# Fitting a nanobody to a cAMP receptor protein

How does a binder grip a surface where exposed backbone, small hydrophobic side chains and charged groups lie side by side? Covering the hydrophobic parts pays, but every polar group stripped of water needs a new partner. This is the problem posed by a patch of strands and loops on the cAMP receptor protein from Stappiaceae.

Target sequence: MPQDQLRPKCLEGSQSVSLPKGATVFRAGDPCRNFYLIESGSVRVDLMNSEGKSILLYRIGANETCVLTTSCLLSHESYSAEAVTESDVTALVIPANEFQARIASSEQFREIVFRSFSSRLTRLMAKVDEVSFASLNSRLAKRLLELAGKRDFVETTHERLAQDLGSAREVIGRKLTDWEKQGLIARHRGSIDILSRPALTVLCGQRD

Starting nanobody (VHH): EVQLVESGGGLVQAGGSLRLSCVASGITISNDVLAWYRQPPGNERDWVATIYKDNTNYADSVKGRFTVSRDNAKNTLYLQMNSLEPEDTATYYCWDLNTDIWGQGTLVTVSS

Predicted starting complex, target first:
Amino acid sequence: MPQDQLRPKCLEGSQSVSLPKGATVFRAGDPCRNFYLIESGSVRVDLMNSEGKSILLYRIGANETCVLTTSCLLSHESYSAEAVTESDVTALVIPANEFQARIASSEQFREIVFRSFSSRLTRLMAKVDEVSFASLNSRLAKRLLELAGKRDFVETTHERLAQDLGSAREVIGRKLTDWEKQGLIARHRGSIDILSRPALTVLCGQRD
Amino acid sequence: EVQLVESGGGLVQAGGSLRLSCVASGITISNDVLAWYRQPPGNERDWVATIYKDNTNYADSVKGRFTVSRDNAKNTLYLQMNSLEPEDTATYYCWDLNTDIWGQGTLVTVSS
């Protein structure tokens, strides 16, 4: 059972806490004093951009740990992000000195920590990939509509579109091929016909 | 410079009430996650209650009997303990999660 898995022998003697929804677990700039292992609930980890908006990095669920906390504890640095509970959360709390001791002495503890770290890194890379492709779809559709104006065609090349968008020509080519297969555009030598302006317009708006 | 000082412990008969206080200095508690823990004689420290702003959580063993609250003007965390049972006998500690500072504890003894 998941709860039984949170109490392996290497975790015995750890303190427990229940945090209400909306609680700030750590803030950017805070020193890293505790390692948390989530038993139940969800914690949201955000970066604050220079304009004061927060951007979701990842969520931490049951049987998971925070990769930023692990990095912070190992490097002796401060947090670079903010963590807030999205639900009631139960967690095990391990002080930094005890974390260091358990990393040194317990293979089981090392496995829990590094497996959670590896899983989180994989999820983060998937999120970056998703955001990048969604942004490219919106930008490419917007650029085609801008270039066409009121016309039903655009005189351009894959290379020029790639330059305009700061992308590789091969990436733009694959995307245009996909859109042609979907009936949104038709490609010709040196031009692109716009077959469905409403569909391209939806692509522009769904990303904002 | 950051200190948490508990007070209000003592001897009380079963069924009675006590109010514990935790006065904070060197920090402002209004934006921190604060918790009460207790350590029964010969046992490990157990979580009791957590407060963050207006949101609270309680251990099942104390729900409906204990109330955590705070007074931001006095920079003080409270634990109102009602319907006390002998099993509530413990040293009670307050903890600031964000600074990882613990108080020294206050002893509560509940006699039968």

All structures and outcomes here are computed predictions, and none comes from an assay. Numbering runs sequentially along each chain, without an antibody scheme. Each design mutates the best design so far, and its mutations are kept only if it comes out ahead.

## CDR2 and CDR3

What happens with N55D in CDR2 and D100T in CDR3? The design comes out far behind the start in the prediction. Originally, binder Asn55 rests on target Pro20 and hydrogen-bonds to the Lys21 backbone, while binder Asp100 meets target Arg33 and Asn34. Aspartate cannot donate a hydrogen bond as asparagine does, which may matter, but the mutant cannot be placed reliably.

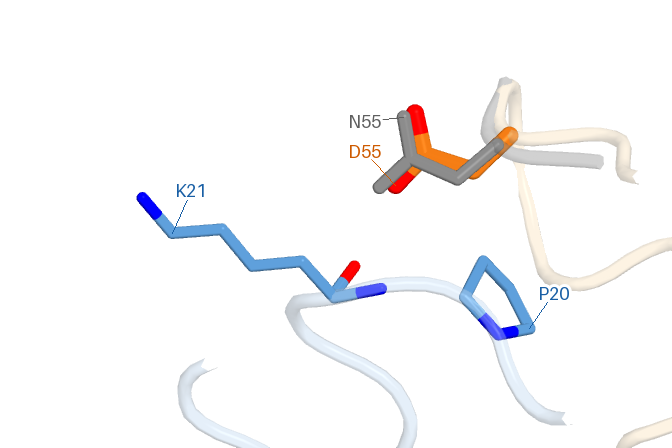
N55D beside target Pro20 and Lys21, with the old side chain gray, the new one orange and target residues blue. Only one of the repeated predictions is pictured each time, with dashes for its possible hydrogen bonds; the description keeps to bonds found in a majority of the models.

How do L97S and D100N, both in CDR3, fare? They are predicted to impair binding severely. Binder Leu97 lies against target Val25 and Tyr36, and small, polar serine would probably cover them poorly. With no dependable structure, that loss cannot be separated from removing the charge at 100.

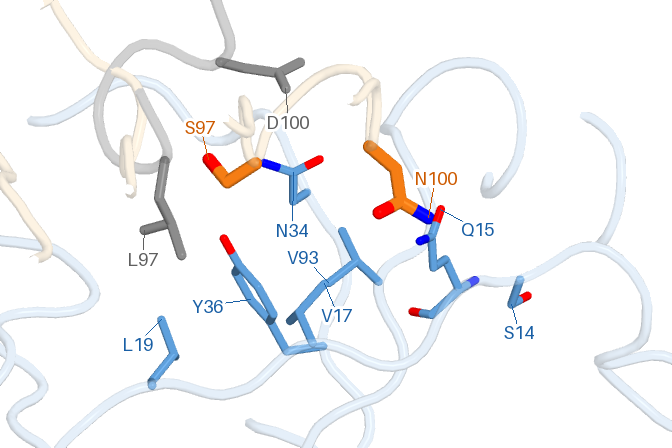
L97S and D100N near target Val17, Leu19, Asn34 and Tyr36.

What if D100E keeps that charge, alongside N98S? By the model, binding becomes much less likely. Binder Asn98 hydrogen-bonds to the backbone of target Thr24 and Val25. Serine may fall short of it, or glutamate may fit badly beside target Asn34; the new contacts are uncertain.

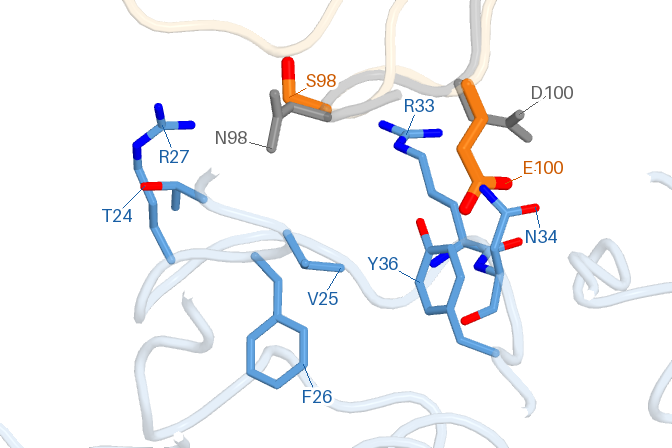
D100E and N98S laid onto the earlier pose, near target Thr24, Val25, Arg33 and Asn34.

Does T56R in CDR2, paired with L97M, help or hurt? The pair is predicted to destabilize the complex greatly, leaving no clear binding mode. Binder Thr56 only grazes target Pro20, but arginine adds bulk and charge there, while methionine replaces a branched leucine with a more flexible chain. Either could be responsible.

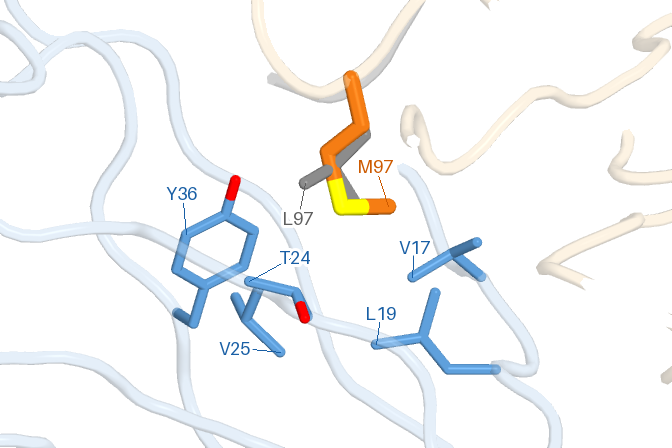
L97M laid onto the earlier pose, among target Leu19, Val25 and Tyr36.

And Y52F with N57D, both in CDR2? This design falls far behind in the prediction. Phenylalanine lacks the hydroxyl with which binder Tyr52 can bond to target Thr24. Aspartate puts a charge where binder Asn57 bonds to target Ser18 and the Leu19 backbone. Both are plausible costs, though no trustworthy structure confirms them.

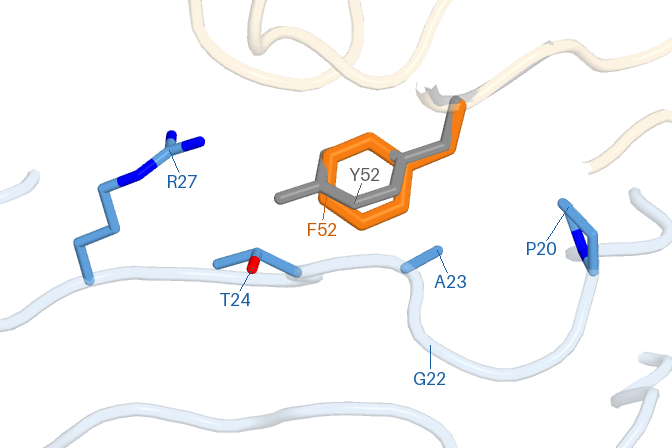
Y52F laid onto the earlier pose, beside target Gly22, Ala23 and Thr24.

What does N57L do in the company of N98Q? Together they are predicted to improve binding, and this becomes the best design so far. Binder Leu57 gives up asparagine's hydrogen bonds and nestles against target Ser18, Leu19, Pro20 and Asp88. Binder Gln98 keeps the bond to the target Thr24 backbone but not to Val25.

Elsewhere, binder Trp95 gains contact with target Val17, while binder Asp32 loses its salt bridge to target Arg27 and binder Asp100 its bond to target Asn34. Better nonpolar packing may outweigh these losses, but neither mutation can take the credit alone.

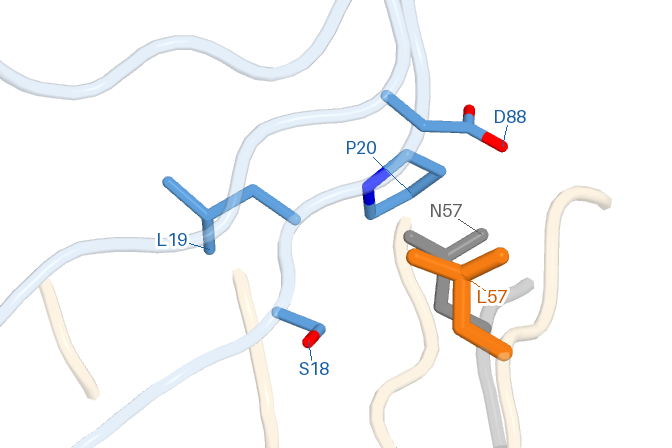
N57L against target Ser18, Leu19, Pro20 and Asp88.

From this new base, what follows from Y52E and L57P? The nanobody is far less likely to bind, by the model, and finds no settled position. Glutamate removes the ring that covers target Gly22 and Ala23. Proline sacrifices leucine's reach and may distort the binder's backbone.

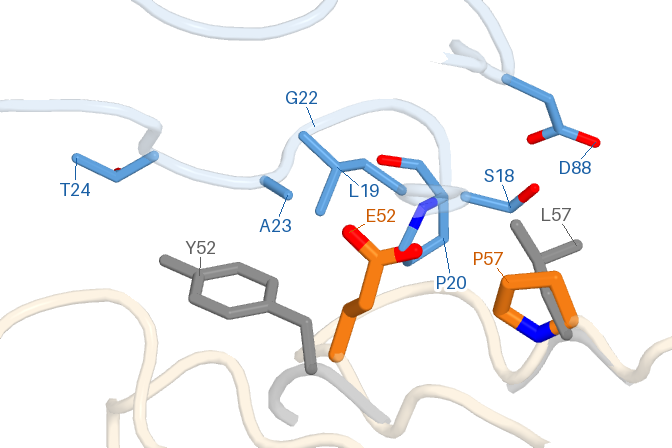
Y52E and L57P laid onto the earlier pose, near target Pro20, Gly22, Ala23 and Asp88.

## Around the target's charged residues

How about N31H in CDR1 with D100Q? The prediction is about level with the best design so far, so neither is kept. Binder residue 31 still bonds to target Arg27 through its backbone, which histidine supplies equally well. Binder Gln100 leaves target Arg33, bonds to Asn34 and touches Val93 and Pro95. Gains elsewhere, including a bond from binder Tyr52 to target Arg27, may be offset by lost packing at binder Trp95 and Leu97.

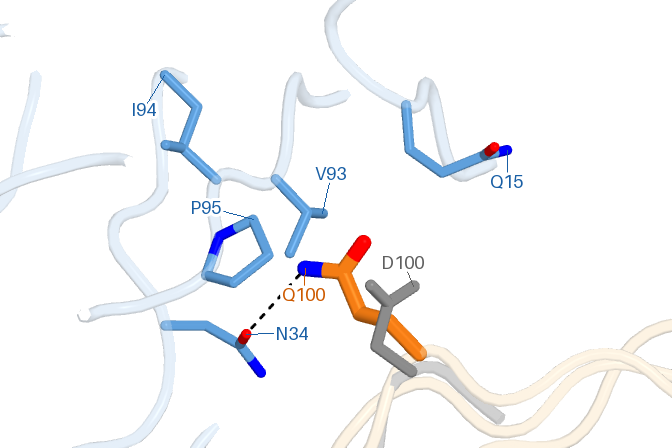
D100Q near target Asn34, Val93 and Pro95, with the old binder laid onto the new pose.

What comes of adding charges through L57D and Q98R? The complex is predicted to be strongly destabilized. Binder Asp57 now sits near target Asp88, where leucine used to pack. Binder Arg98 touches target Asp30, but loses the bond to Thr24 and approaches Arg27. Like charges meet at both positions, so repulsion is a likely explanation.

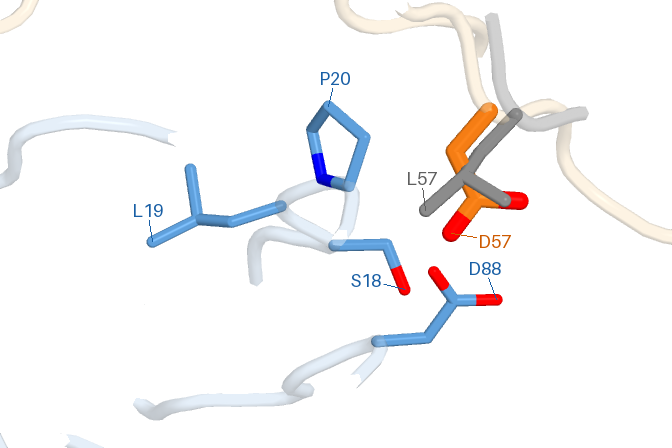
L57D beside target Ser18, Leu19, Pro20 and Asp88.

## Aromatic residues and their neighbours

Suppose one side chain grows and another shrinks, as in Y52W and L97A? The design lands far behind in the prediction. Alanine is probably too short to replace binder Leu97 against target Leu19 and Val25, and tryptophan lacks tyrosine's hydroxyl. The modelled arrangement is too uncertain to divide the blame.

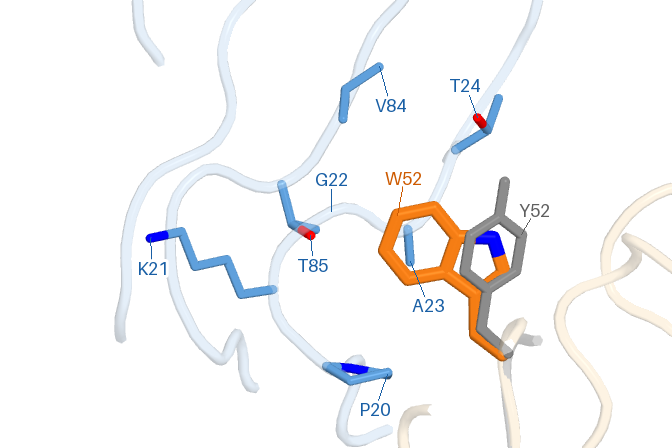
Y52W laid onto the earlier pose, near target Pro20, Gly22, Ala23 and Thr24.

What if Y52W comes with N31S instead? This pair is also predicted to impair binding greatly. Binder Ser31 preserves the backbone bond to target Arg27. Binder Trp52 spreads over target Pro20, Gly22, Ala23 and Thr24, exchanging the Thr24 hydrogen bond for one to the Gly22 backbone. Meanwhile binder Trp95 loses target Val93, and binder Leu97 loses target Leu19. The larger ring may gain local contact at the expense of the wider fit.

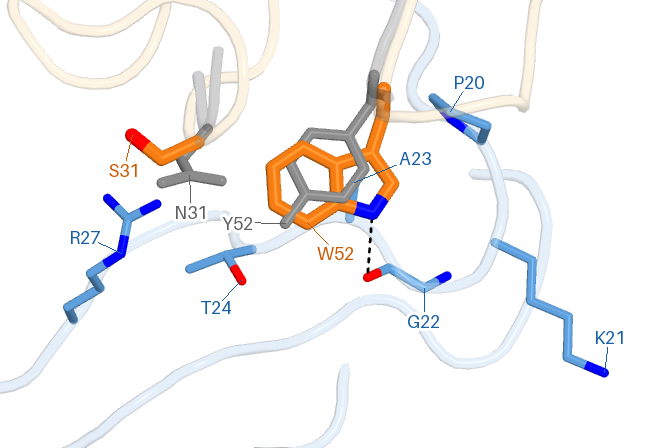
Y52W and N31S with target Pro20, Gly22, Thr24 and Arg27.

Where do D32S in CDR1 and N55T lead? Binding is less likely, by the model, though the drop is less severe. Binder Ser32 loses an already marginal contact with target Arg27. Binder Thr55 stays on target Pro20 but no longer bonds to the Lys21 backbone, which may be the main cost. Binder Asp100 also leaves target Arg33, and a new backbone bond from binder Leu97 to target Asn34 does not appear to compensate.

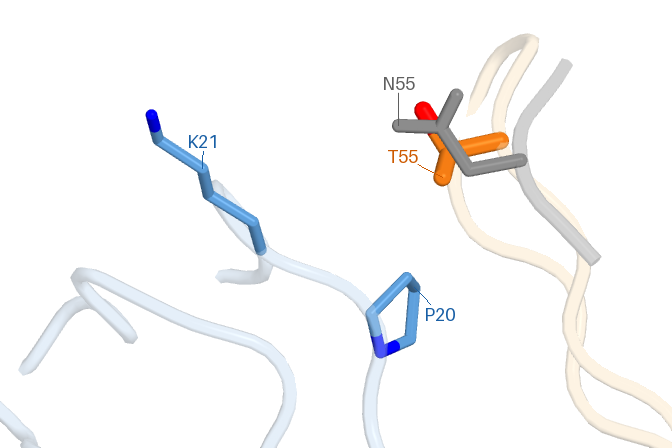
N55T beside target Pro20 and Lys21.

## Light contacts and the target's strands

What do two tryptophans, V33W in CDR1 and T99W in CDR3, bring? They are predicted to destabilize the complex sharply. Binder Val33 only brushes target Leu19, Ala23 and Thr24, as binder Thr99 does target Arg33. A light contact need not mean room for a large ring, although crowding remains a guess without a reliable structure.

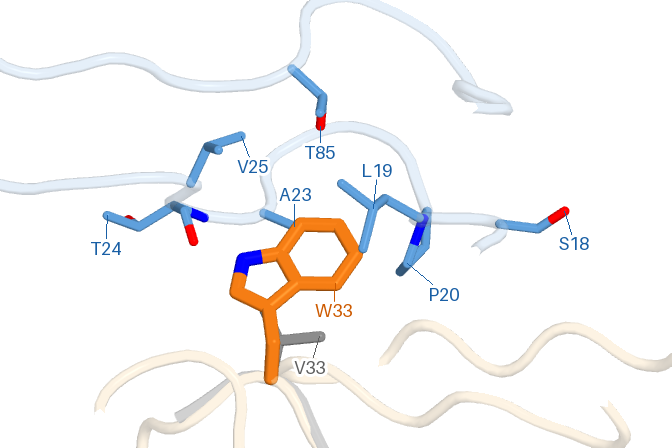
V33W laid onto the earlier pose, near target Leu19, Ala23 and Thr24.

And T99Y with D100S? This design comes out ahead in the prediction and becomes the best design so far. Binder Tyr99 now lies against target Arg33, whose flat, positive group generally suits an aromatic neighbour. Binder Ser100 also touches that arginine and hydrogen-bonds to target Asn34, as does the backbone of binder Leu97. The two mutations may seat CDR3 more snugly, but their shares are unknown.

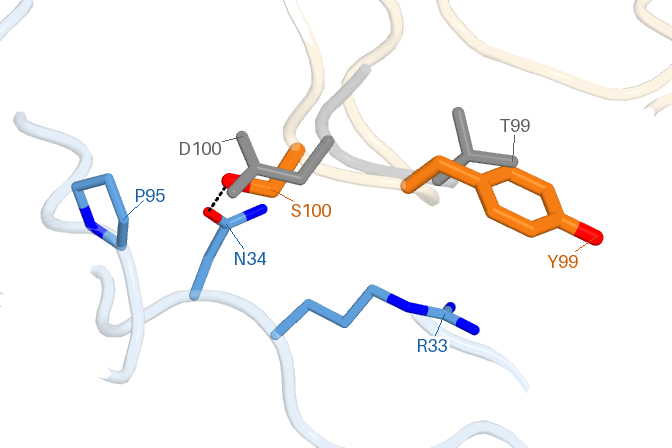
D100S and T99Y with target Arg33, Asn34 and Pro95.

With those retained, what do N31G and, in CDR2, T50I change? By the model, binding is much less likely, and no clear placement emerges. Binder Thr50 bonds to the backbone of target Ser18, and isoleucine has no hydroxyl to offer that strand. Glycine could keep the backbone bond to target Arg27, but may loosen CDR1.

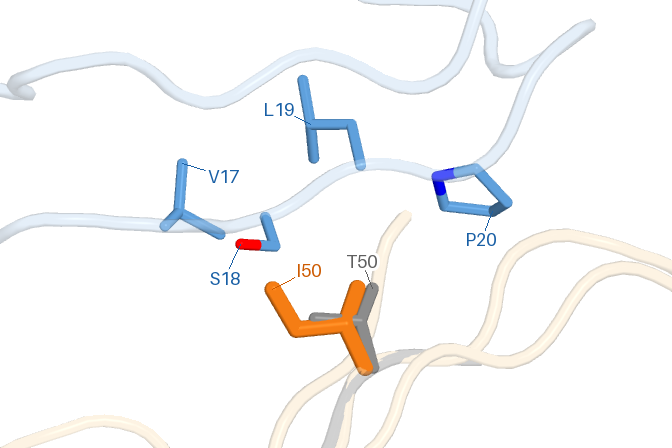
T50I laid onto the earlier pose, beside target Val17, Ser18, Leu19 and Pro20.

What if V33F adds a ring to CDR1 while W95A removes one from CDR3? The exchange is predicted to impair binding heavily. Alanine can hardly cover target Gln15, Val17 and Val93 as binder Trp95 does, and phenylalanine may crowd position 33. Both are inferences, since the mutant's contacts are unresolved.

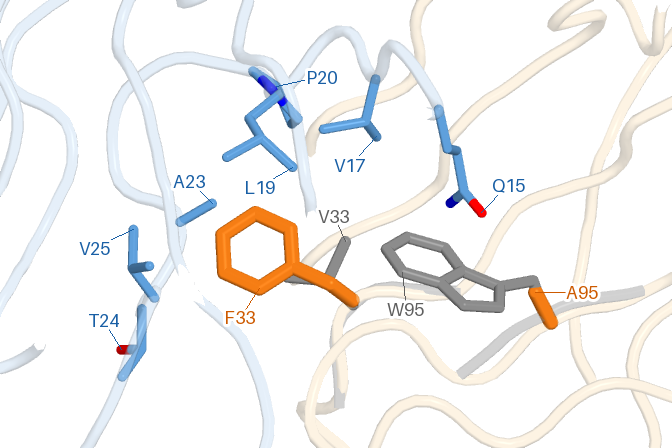
V33F and W95A laid onto the earlier pose, near target Gln15, Val17, Leu19 and Ala23.

## The whole interface

The best design overall carries N57L, N98Q, T99Y and D100S. It comes out far ahead of the start in the prediction, with a confidently modelled interface.

Final sequence: EVQLVESGGGLVQAGGSLRLSCVASGITISNDVLAWYRQPPGNERDWVATIYKDNTLYADSVKGRFTVSRDNAKNTLYLQMNSLEPEDTATYYCWDLQYSIWGQGTLVTVSS

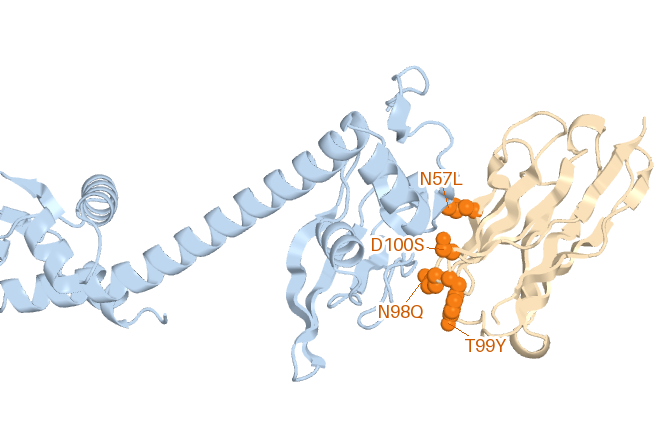
The final complex, with the target pale blue, the binder pale orange and side chains that differ from the start as orange spheres.

So what does this target want? The predictions favor hydrophobic cover from binder Leu57, Trp95 and Leu97 over target Val17, Leu19, Pro20, Val25, Tyr36 and Val93. They favor polar side chains that can bond to the target's backbone, as binder Tyr37, Thr50, Asn55 and Gln98 do, and they retain binder Tyr52, which offers both a ring and a hydroxyl. Beside target Arg33 and Asn34, they prefer the binder pair Tyr99 and Ser100.

They argue against like charges near target Asp88 and Arg27, large rings at binder position 33, and shrinking the binder's hydrophobic residues at 95 and 97. Because every mutation comes with a partner, these preferences are firmer for the pairs than for any single residue.